Reading a nanobody interface with ParE, one mutation at a time

The starting design is a nanobody (VHH) of 112 residues, and the model finds no settled way to place it on its target, the plasmid stabilization protein ParE from Alphaproteobacteria. All structures here are modeled, so every effect on binding is a prediction, not a measurement.

Target sequence: MRGKRIVSLAAAAQADLDNIAAWTTDNFGPSQAESYIEAIVDTIDELTAQNSPSRSLARDEVAKGMRTLHMRKRGRRGRHFLLYSETEEEVKIQRVLHDGMELSRHLPREDV

Starting nanobody: EVQLVESGGGLVQAGGSLRLSCVASGIGKSILFLAWYRQPPGNERDWVATILQRLIGYADSVKGRFTVSRDNAKNTLYLQMNSLEPEDTATYYCWDGSDSIWGQGTLVTVSS

The two are predicted to dock like this:
Amino acid sequence: MRGKRIVSLAAAAQADLDNIAAWTTDNFGPSQAESYIEAIVDTIDELTAQNSPSRSLARDEVAKGMRTLHMRKRGRRGRHFLLYSETEEEVKIQRVLHDGMELSRHLPREDV
Amino acid sequence: EVQLVESGGGLVQAGGSLRLSCVASGIGKSILFLAWYRQPPGNERDWVATILQRLIGYADSVKGRFTVSRDNAKNTLYLQMNSLEPEDTATYYCWDGSDSIWGQGTLVTVSS
Repeated sequence: MRGKRIVSLAAAAQADLDNIAAWTTDNFGPSQAESYIEAIVDTIDELTAQNSPSRSLARDEVAKGMRTLHMRKRGRRGRHFLLYSETEEEVKIQRVLHDGMELSRHLPREDV
Repeated sequence: EVQLVESGGGLVQAGGSLRLSCVASGIGKSILFLAWYRQPPGNERDWVATILQRLIGYADSVKGRFTVSRDNAKNTLYLQMNSLEPEDTATYYCWDGSDSIWGQGTLVTVSS
């Protein structure tokens, strides 16, 4: 088996993580924020495998080659998903977005 | 109760190198989300680099010149800064995303 892919963060994804951490700390305290960030990190770590998880969805309507991976799965809760791009060797996390708020503006497509 | 202490800042000539350290203490949990930010004089804080386990992100302005690393045994985050330029002059801060806390900062001044 070949080695794992390199996963990196775009600056916008870093800002998303900062905002999530701050919001969760303010509303639920630092212990819950730590657990939530670890769950997001676990979700990101799934992308180090050579192939994306089967629950990942192609989002070519956003841009060719974009995918999303929701953090929720059996044994893990959460309301965020990763927007990422990938090659055979690398994965770049472009955003970390809340599943209830972002579809109307930040994932638009020109379907005209 | 997590505390972050940065060190390694100072005055250096353009083209020089510095290595910054950020020591995390008071932690009963694994710290998985550490980052470097910087605040140039009279400006806002800008993201520099992040390490999440083996996941690494850099701001475009520092790619190829700065390297982030972590020593888990010492709970220490490092920032190796090479080929320093006057625009790298800033107070450099360590950030713990899990607890949403900042260090006190270490000043880096790059003279021409």

Residues are numbered sequentially along each chain, without an antibody numbering scheme. Each variant adds one mutation to the reference, the best design up to that point, and is compared with it.

1. L32K, in CDR1, ranks about the same as the starting design, which remains the reference. Neither the leucine nor the positively charged lysine gives a reliable pose, so there are no contacts to compare.

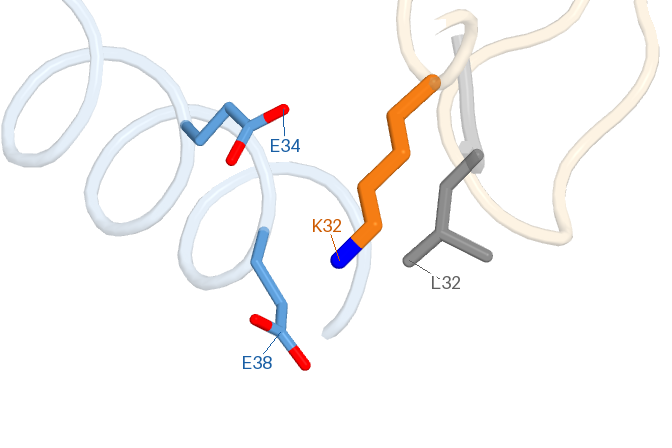
L32K near target E34 and E38, with the old side chain in gray, the new one in orange and target residues in blue. Here and below, any dashes link polar atoms that lie close in one sampled model; the discussion ignores those that don't recur across predictions.

2. For S98D, in CDR3, the predicted effect is negative. A small hydroxyl side chain gives way to a carboxylate, but with both designs lacking a settled placement, contacts cannot explain the drop.

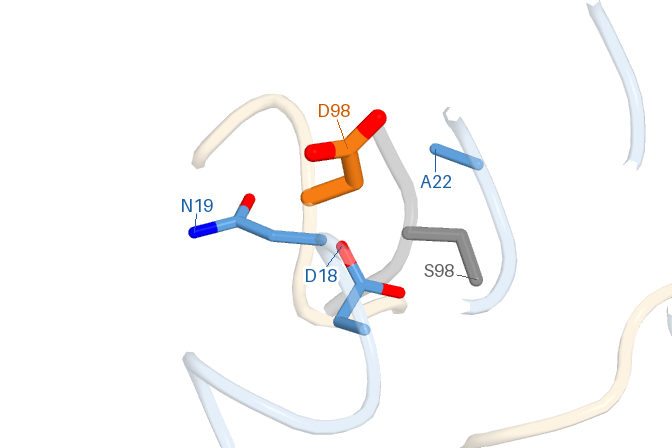
S98D with target D18, N19 and A22, the old binder laid onto the new pose.

3. G97D, also in CDR3, ranks worse. Aspartate adds charge and restricts a backbone that glycine leaves flexible. Either could matter, but the pose is still too uncertain to tell.

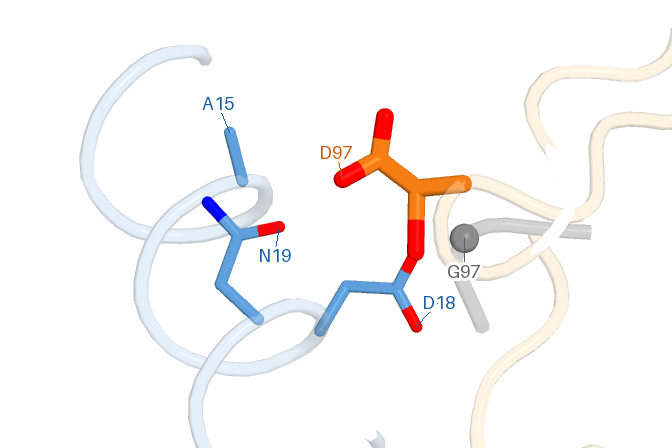
G97D with target A15, D18 and N19, the old binder laid onto the new pose.

4. With S98I, computed binding goes up sharply, and this variant becomes the reference. The nanobody now has a well-defined pose. The backbone of I98 hydrogen-bonds to target T25, while its side chain packs against target P30, A33 and E34. Proline and alanine offer a nonpolar surface, which plausibly suits isoleucine better than serine or aspartate.

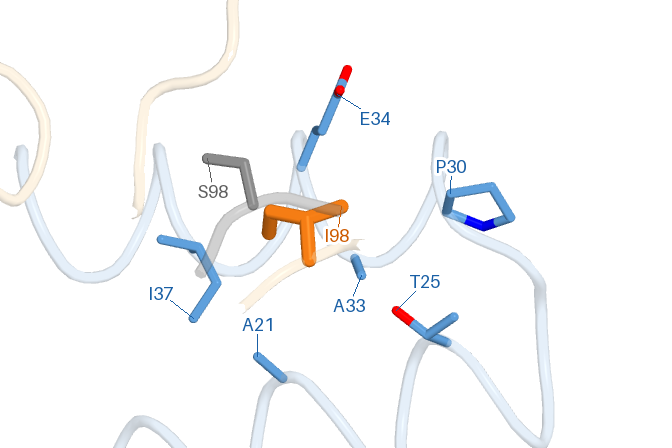
S98I among target A21, T25, P30, A33, E34 and I37.

5. I98Y is less likely to bind, by the model, so isoleucine stays. Tyrosine keeps target A33 and E34 and reaches A21 and I37, but gives up P30 and the hydrogen bond to T25. Elsewhere, binder Q53 gains a hydrogen bond to the backbone of target E34, and binder L55 meets target L9. The large ring seems to shift the nanobody, and the new contacts do not make up for the old.

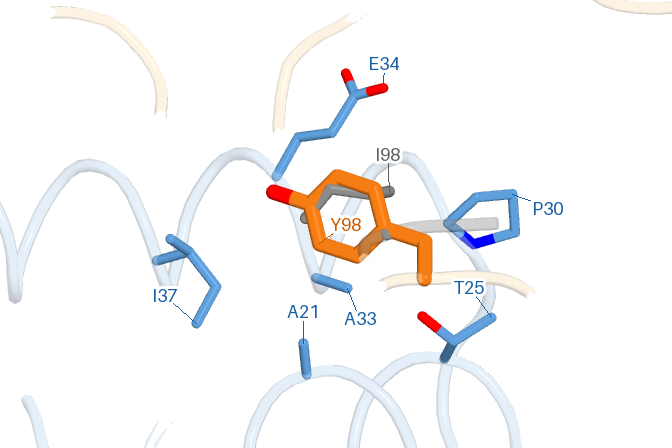
I98Y among target A21, T25, P30, A33, E34 and I37.

6. Computed binding goes down with S100F, in CDR3. Serine only grazes target A22, whereas phenylalanine packs against it, and binder F33 gains contact with target Q14. These gains do not explain the result, a reminder that more contact need not mean a better design.

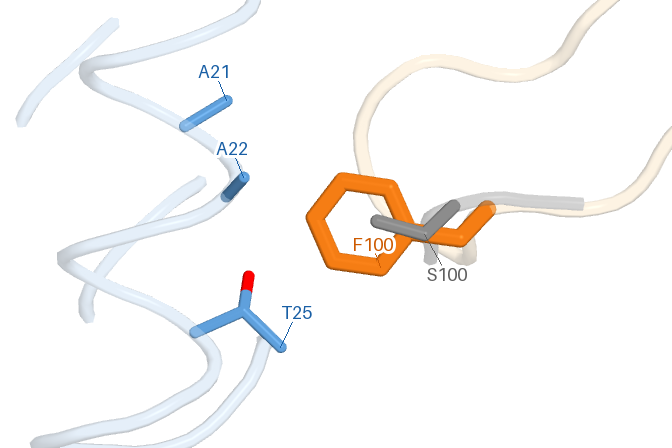
S100F beside target A21, A22 and T25.

7. F33R, in CDR1, has a negative predicted effect. The phenylalanine lies against L17, D18 and A21 on a target helix. Arginine exchanges that packing for a salt bridge to D18, and binder L32 loses contact with target E34. The likely lesson is that covering this partly nonpolar patch is worth more than pairing with its charge.

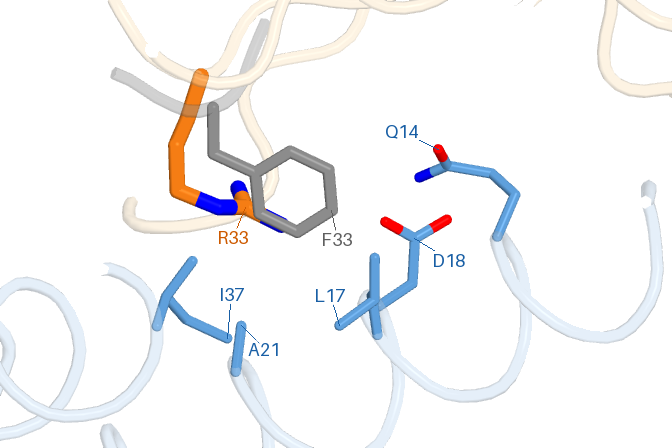
F33R with target Q14, L17, D18, A21 and I37.

8. L55K, in CDR2, ranks far worse. Leucine rests on target V41 and I44, and with lysine the nanobody no longer has a dependable pose at all. Burying a charge against two hydrocarbon side chains is costly, which suggests that L55 is a hydrophobic anchor.

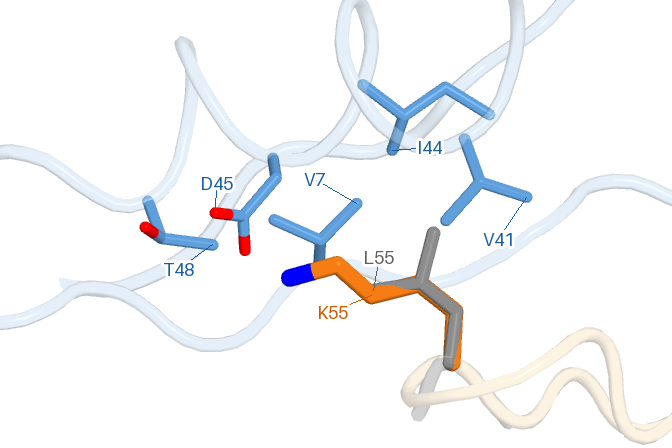
L55K with target V7, V41, I44, D45 and T48, the variant laid onto the earlier design's pose.

9. The predicted effect of L32V is positive, and it joins S98I in the reference. Leucine touches target E34 and I37, while the shorter valine touches only E34. Neighboring binder F33 now reaches target I37, although binder R54 loses its packing on target D45. The smaller side chain may let CDR1 settle so that the aromatic ring covers more of the target.

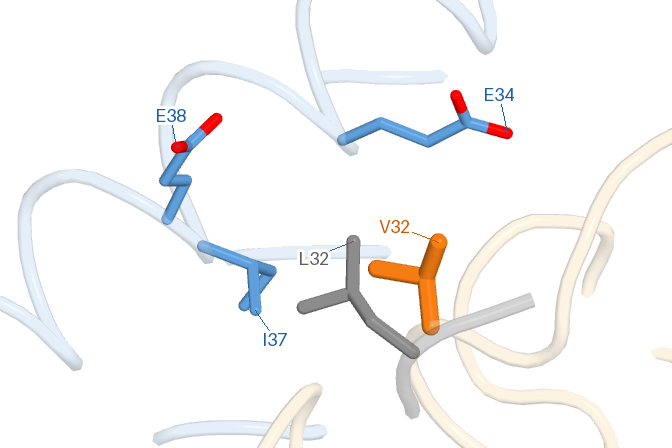
L32V beside target E34, I37 and E38.

10. Q53R, in CDR2, ranks worse. Glutamine packs on target E38 and V41. Arginine instead forms salt bridges with target D42 and D45, and binder F33 loses target I37. Binder R54 already pairs with both aspartates in the reference, so a second arginine may add little while sacrificing useful packing.

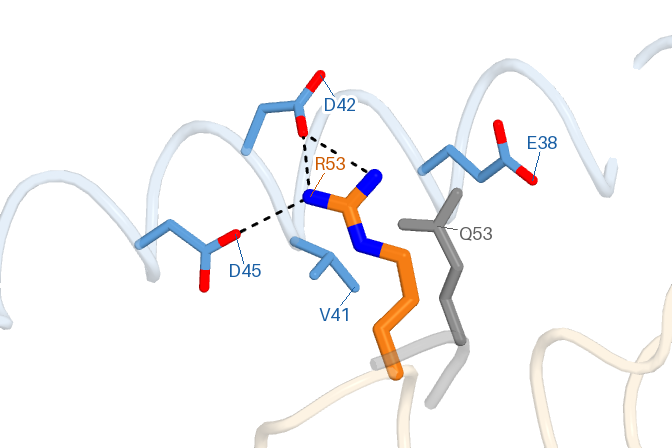
Q53R with target E38, V41, D42 and D45.

11. R54E, in CDR2, is much less likely to bind, by the model. Arginine packs on target V41 and forms salt bridges with D42 and D45, whereas glutamate makes no lasting contact, probably because those aspartates repel it. The disruption spreads: binder W47 loses its packing on target L9 and its hydrogen bond to target Q14, and binder Q53 leaves target E38. Binder I98 gains target I37, evidently too little to compensate.

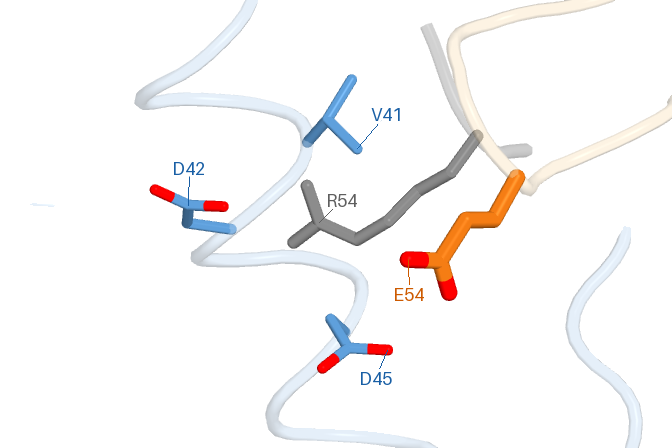
R54E with target V41, D42 and D45.

12. Computed binding falls steeply with I98L. Leucine retains the backbone hydrogen bond to target T25 and the packing on A33 and E34, but misses P30, and binder F33 loses target I37. The two side chains are isomers, so shape is the likely cause: isoleucine branches at the β-carbon, leucine one carbon farther out. The contacts alone do not explain why the loss is so large.

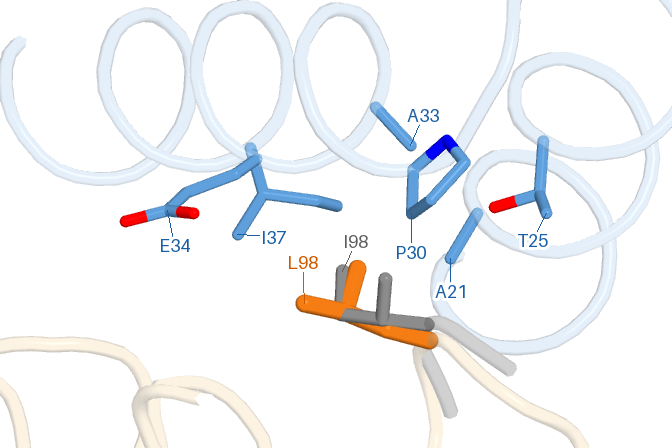
I98L among target A21, T25, P30, A33, E34 and I37.

13. S100D has a strongly negative predicted effect. Serine's light touch on target A22 disappears, and aspartate finds no steady partner. So small a contact hardly accounts for the drop, though an unpaired negative charge near an acidic target face might. Serine outranks both the bulky and the charged replacement here.

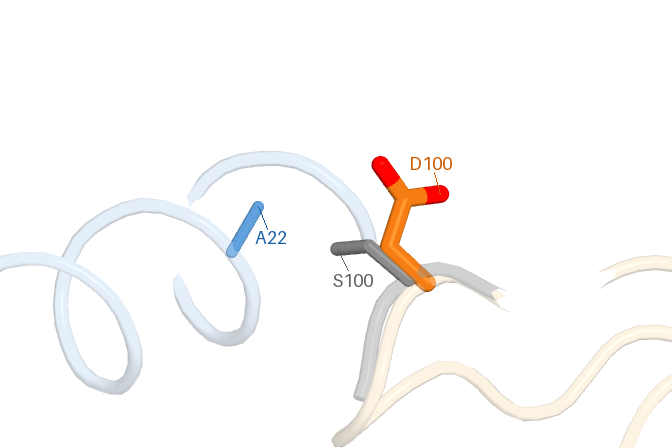
S100D beside target A22.

14. With R54N, computed binding goes down. Asparagine only brushes target V41 and D45, and both of arginine's salt bridges vanish. Binder I98 gains target I37, but binder F33 loses it. The hydrogen bond from binder W47 to target Q14 also goes, as does a salt bridge from binder K63 to target E90. A neutral residue costs less than glutamate does, consistent with this site favoring positive charge and penalizing negative charge.

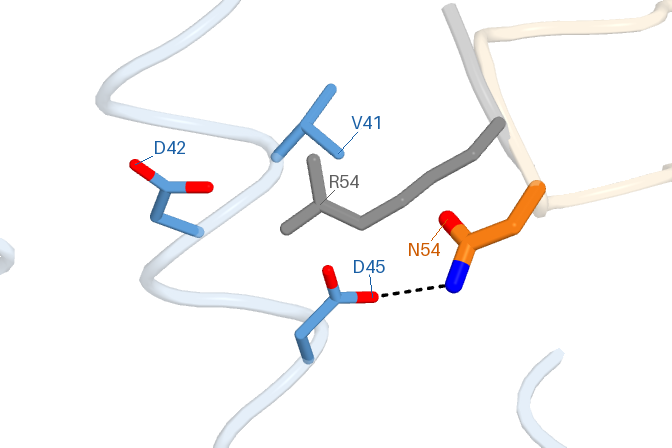
R54N with target V41, D42 and D45.

15. G57F, in CDR2, ranks better and is carried into the reference. Glycine, with no side chain, makes only marginal contact with target L9. Phenylalanine packs on the target's strand residues V7, S8 and L9 and on helical I44, apparently filling an unused, largely hydrophobic space between strand and helix. Binder V32 also gains target I37. The salt bridge from binder K63 to target E90 is lost, so it appears dispensable.

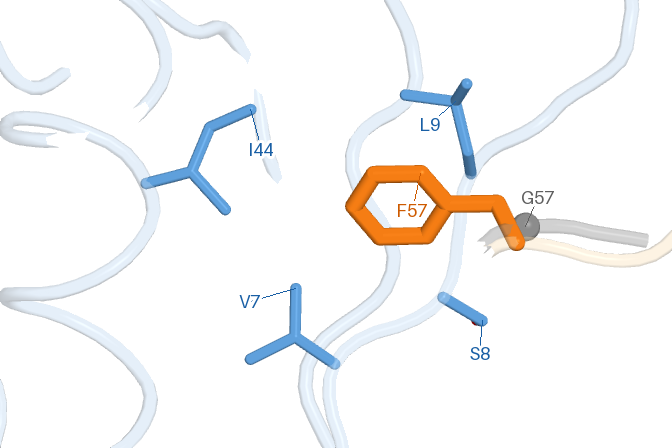
G57F among target V7, S8, L9 and I44.

16. I98V leaves computed binding essentially unchanged, and the reference keeps isoleucine. Valine preserves the backbone hydrogen bond to target T25 and the packing on P30 and E34, giving up only A33. Like isoleucine, it is β-branched and touches P30, which both leucine and tyrosine miss. That pattern suggests that a compact, branched shape matters more here than size.

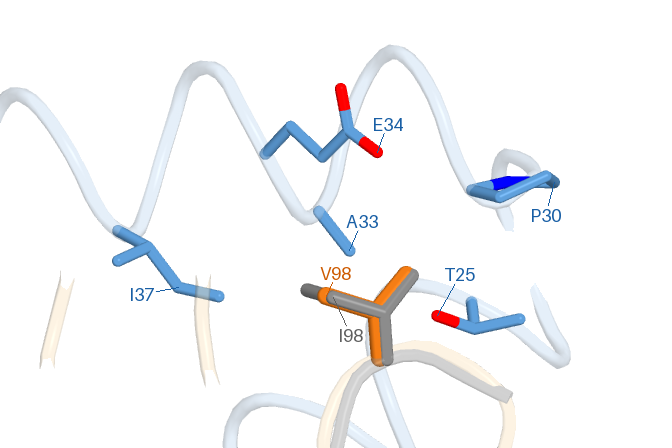
I98V among target T25, P30, A33, E34 and I37.

The best design overall is variant 15, which carries L32V, G57F and S98I. It ranks far better than the start and has a confidently predicted interface.

Final nanobody: EVQLVESGGGLVQAGGSLRLSCVASGIGKSIVFLAWYRQPPGNERDWVATILQRLIFYADSVKGRFTVSRDNAKNTLYLQMNSLEPEDTATYYCWDGIDSIWGQGTLVTVSS

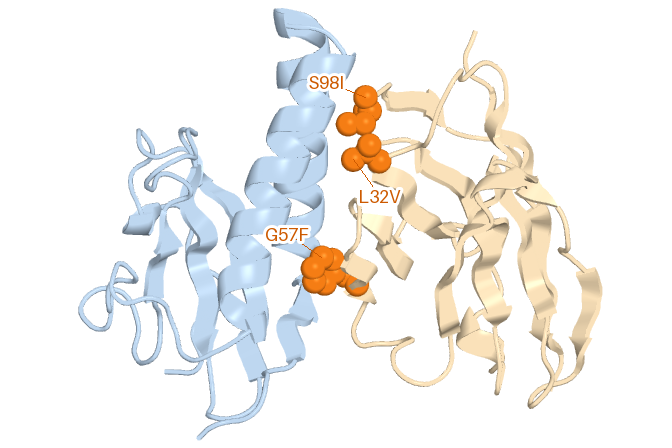
The whole final complex, with the target in pale blue, the binder in pale orange and the side chains that differ from the start as orange spheres.

For this target, the predictions favor hydrophobic side chains of the right shape, supported by well-placed polar contacts. Binder position 98 prefers isoleucine or valine against target P30, with its backbone bonded to target T25. Binder F33 covers target L17, D18, A21 and I37, with a compact valine next door at 32. In CDR2, leucine at 55 suits target V41 and I44, an aromatic ring at 57 suits the strand from V7 to L9, and arginine at 54 pairs with target D42 and D45.

Other contacts are modeled but untested by mutation. Binder W47 and T50 hydrogen-bond to target Q14, and binder Y37 and W95 to target D18. Binder L52 packs on target I37 and V41, and binder D60 pairs with target K92.

The predictions argue against trading packing for charge at binder positions 33, 53 and 55, removing the arginine at 54, placing leucine or tyrosine at 98, and adding bulk at 100. Every acidic residue introduced, at 54, 97, 98 or 100, also ranks worse, as might be expected against a face lined with aspartates and glutamates.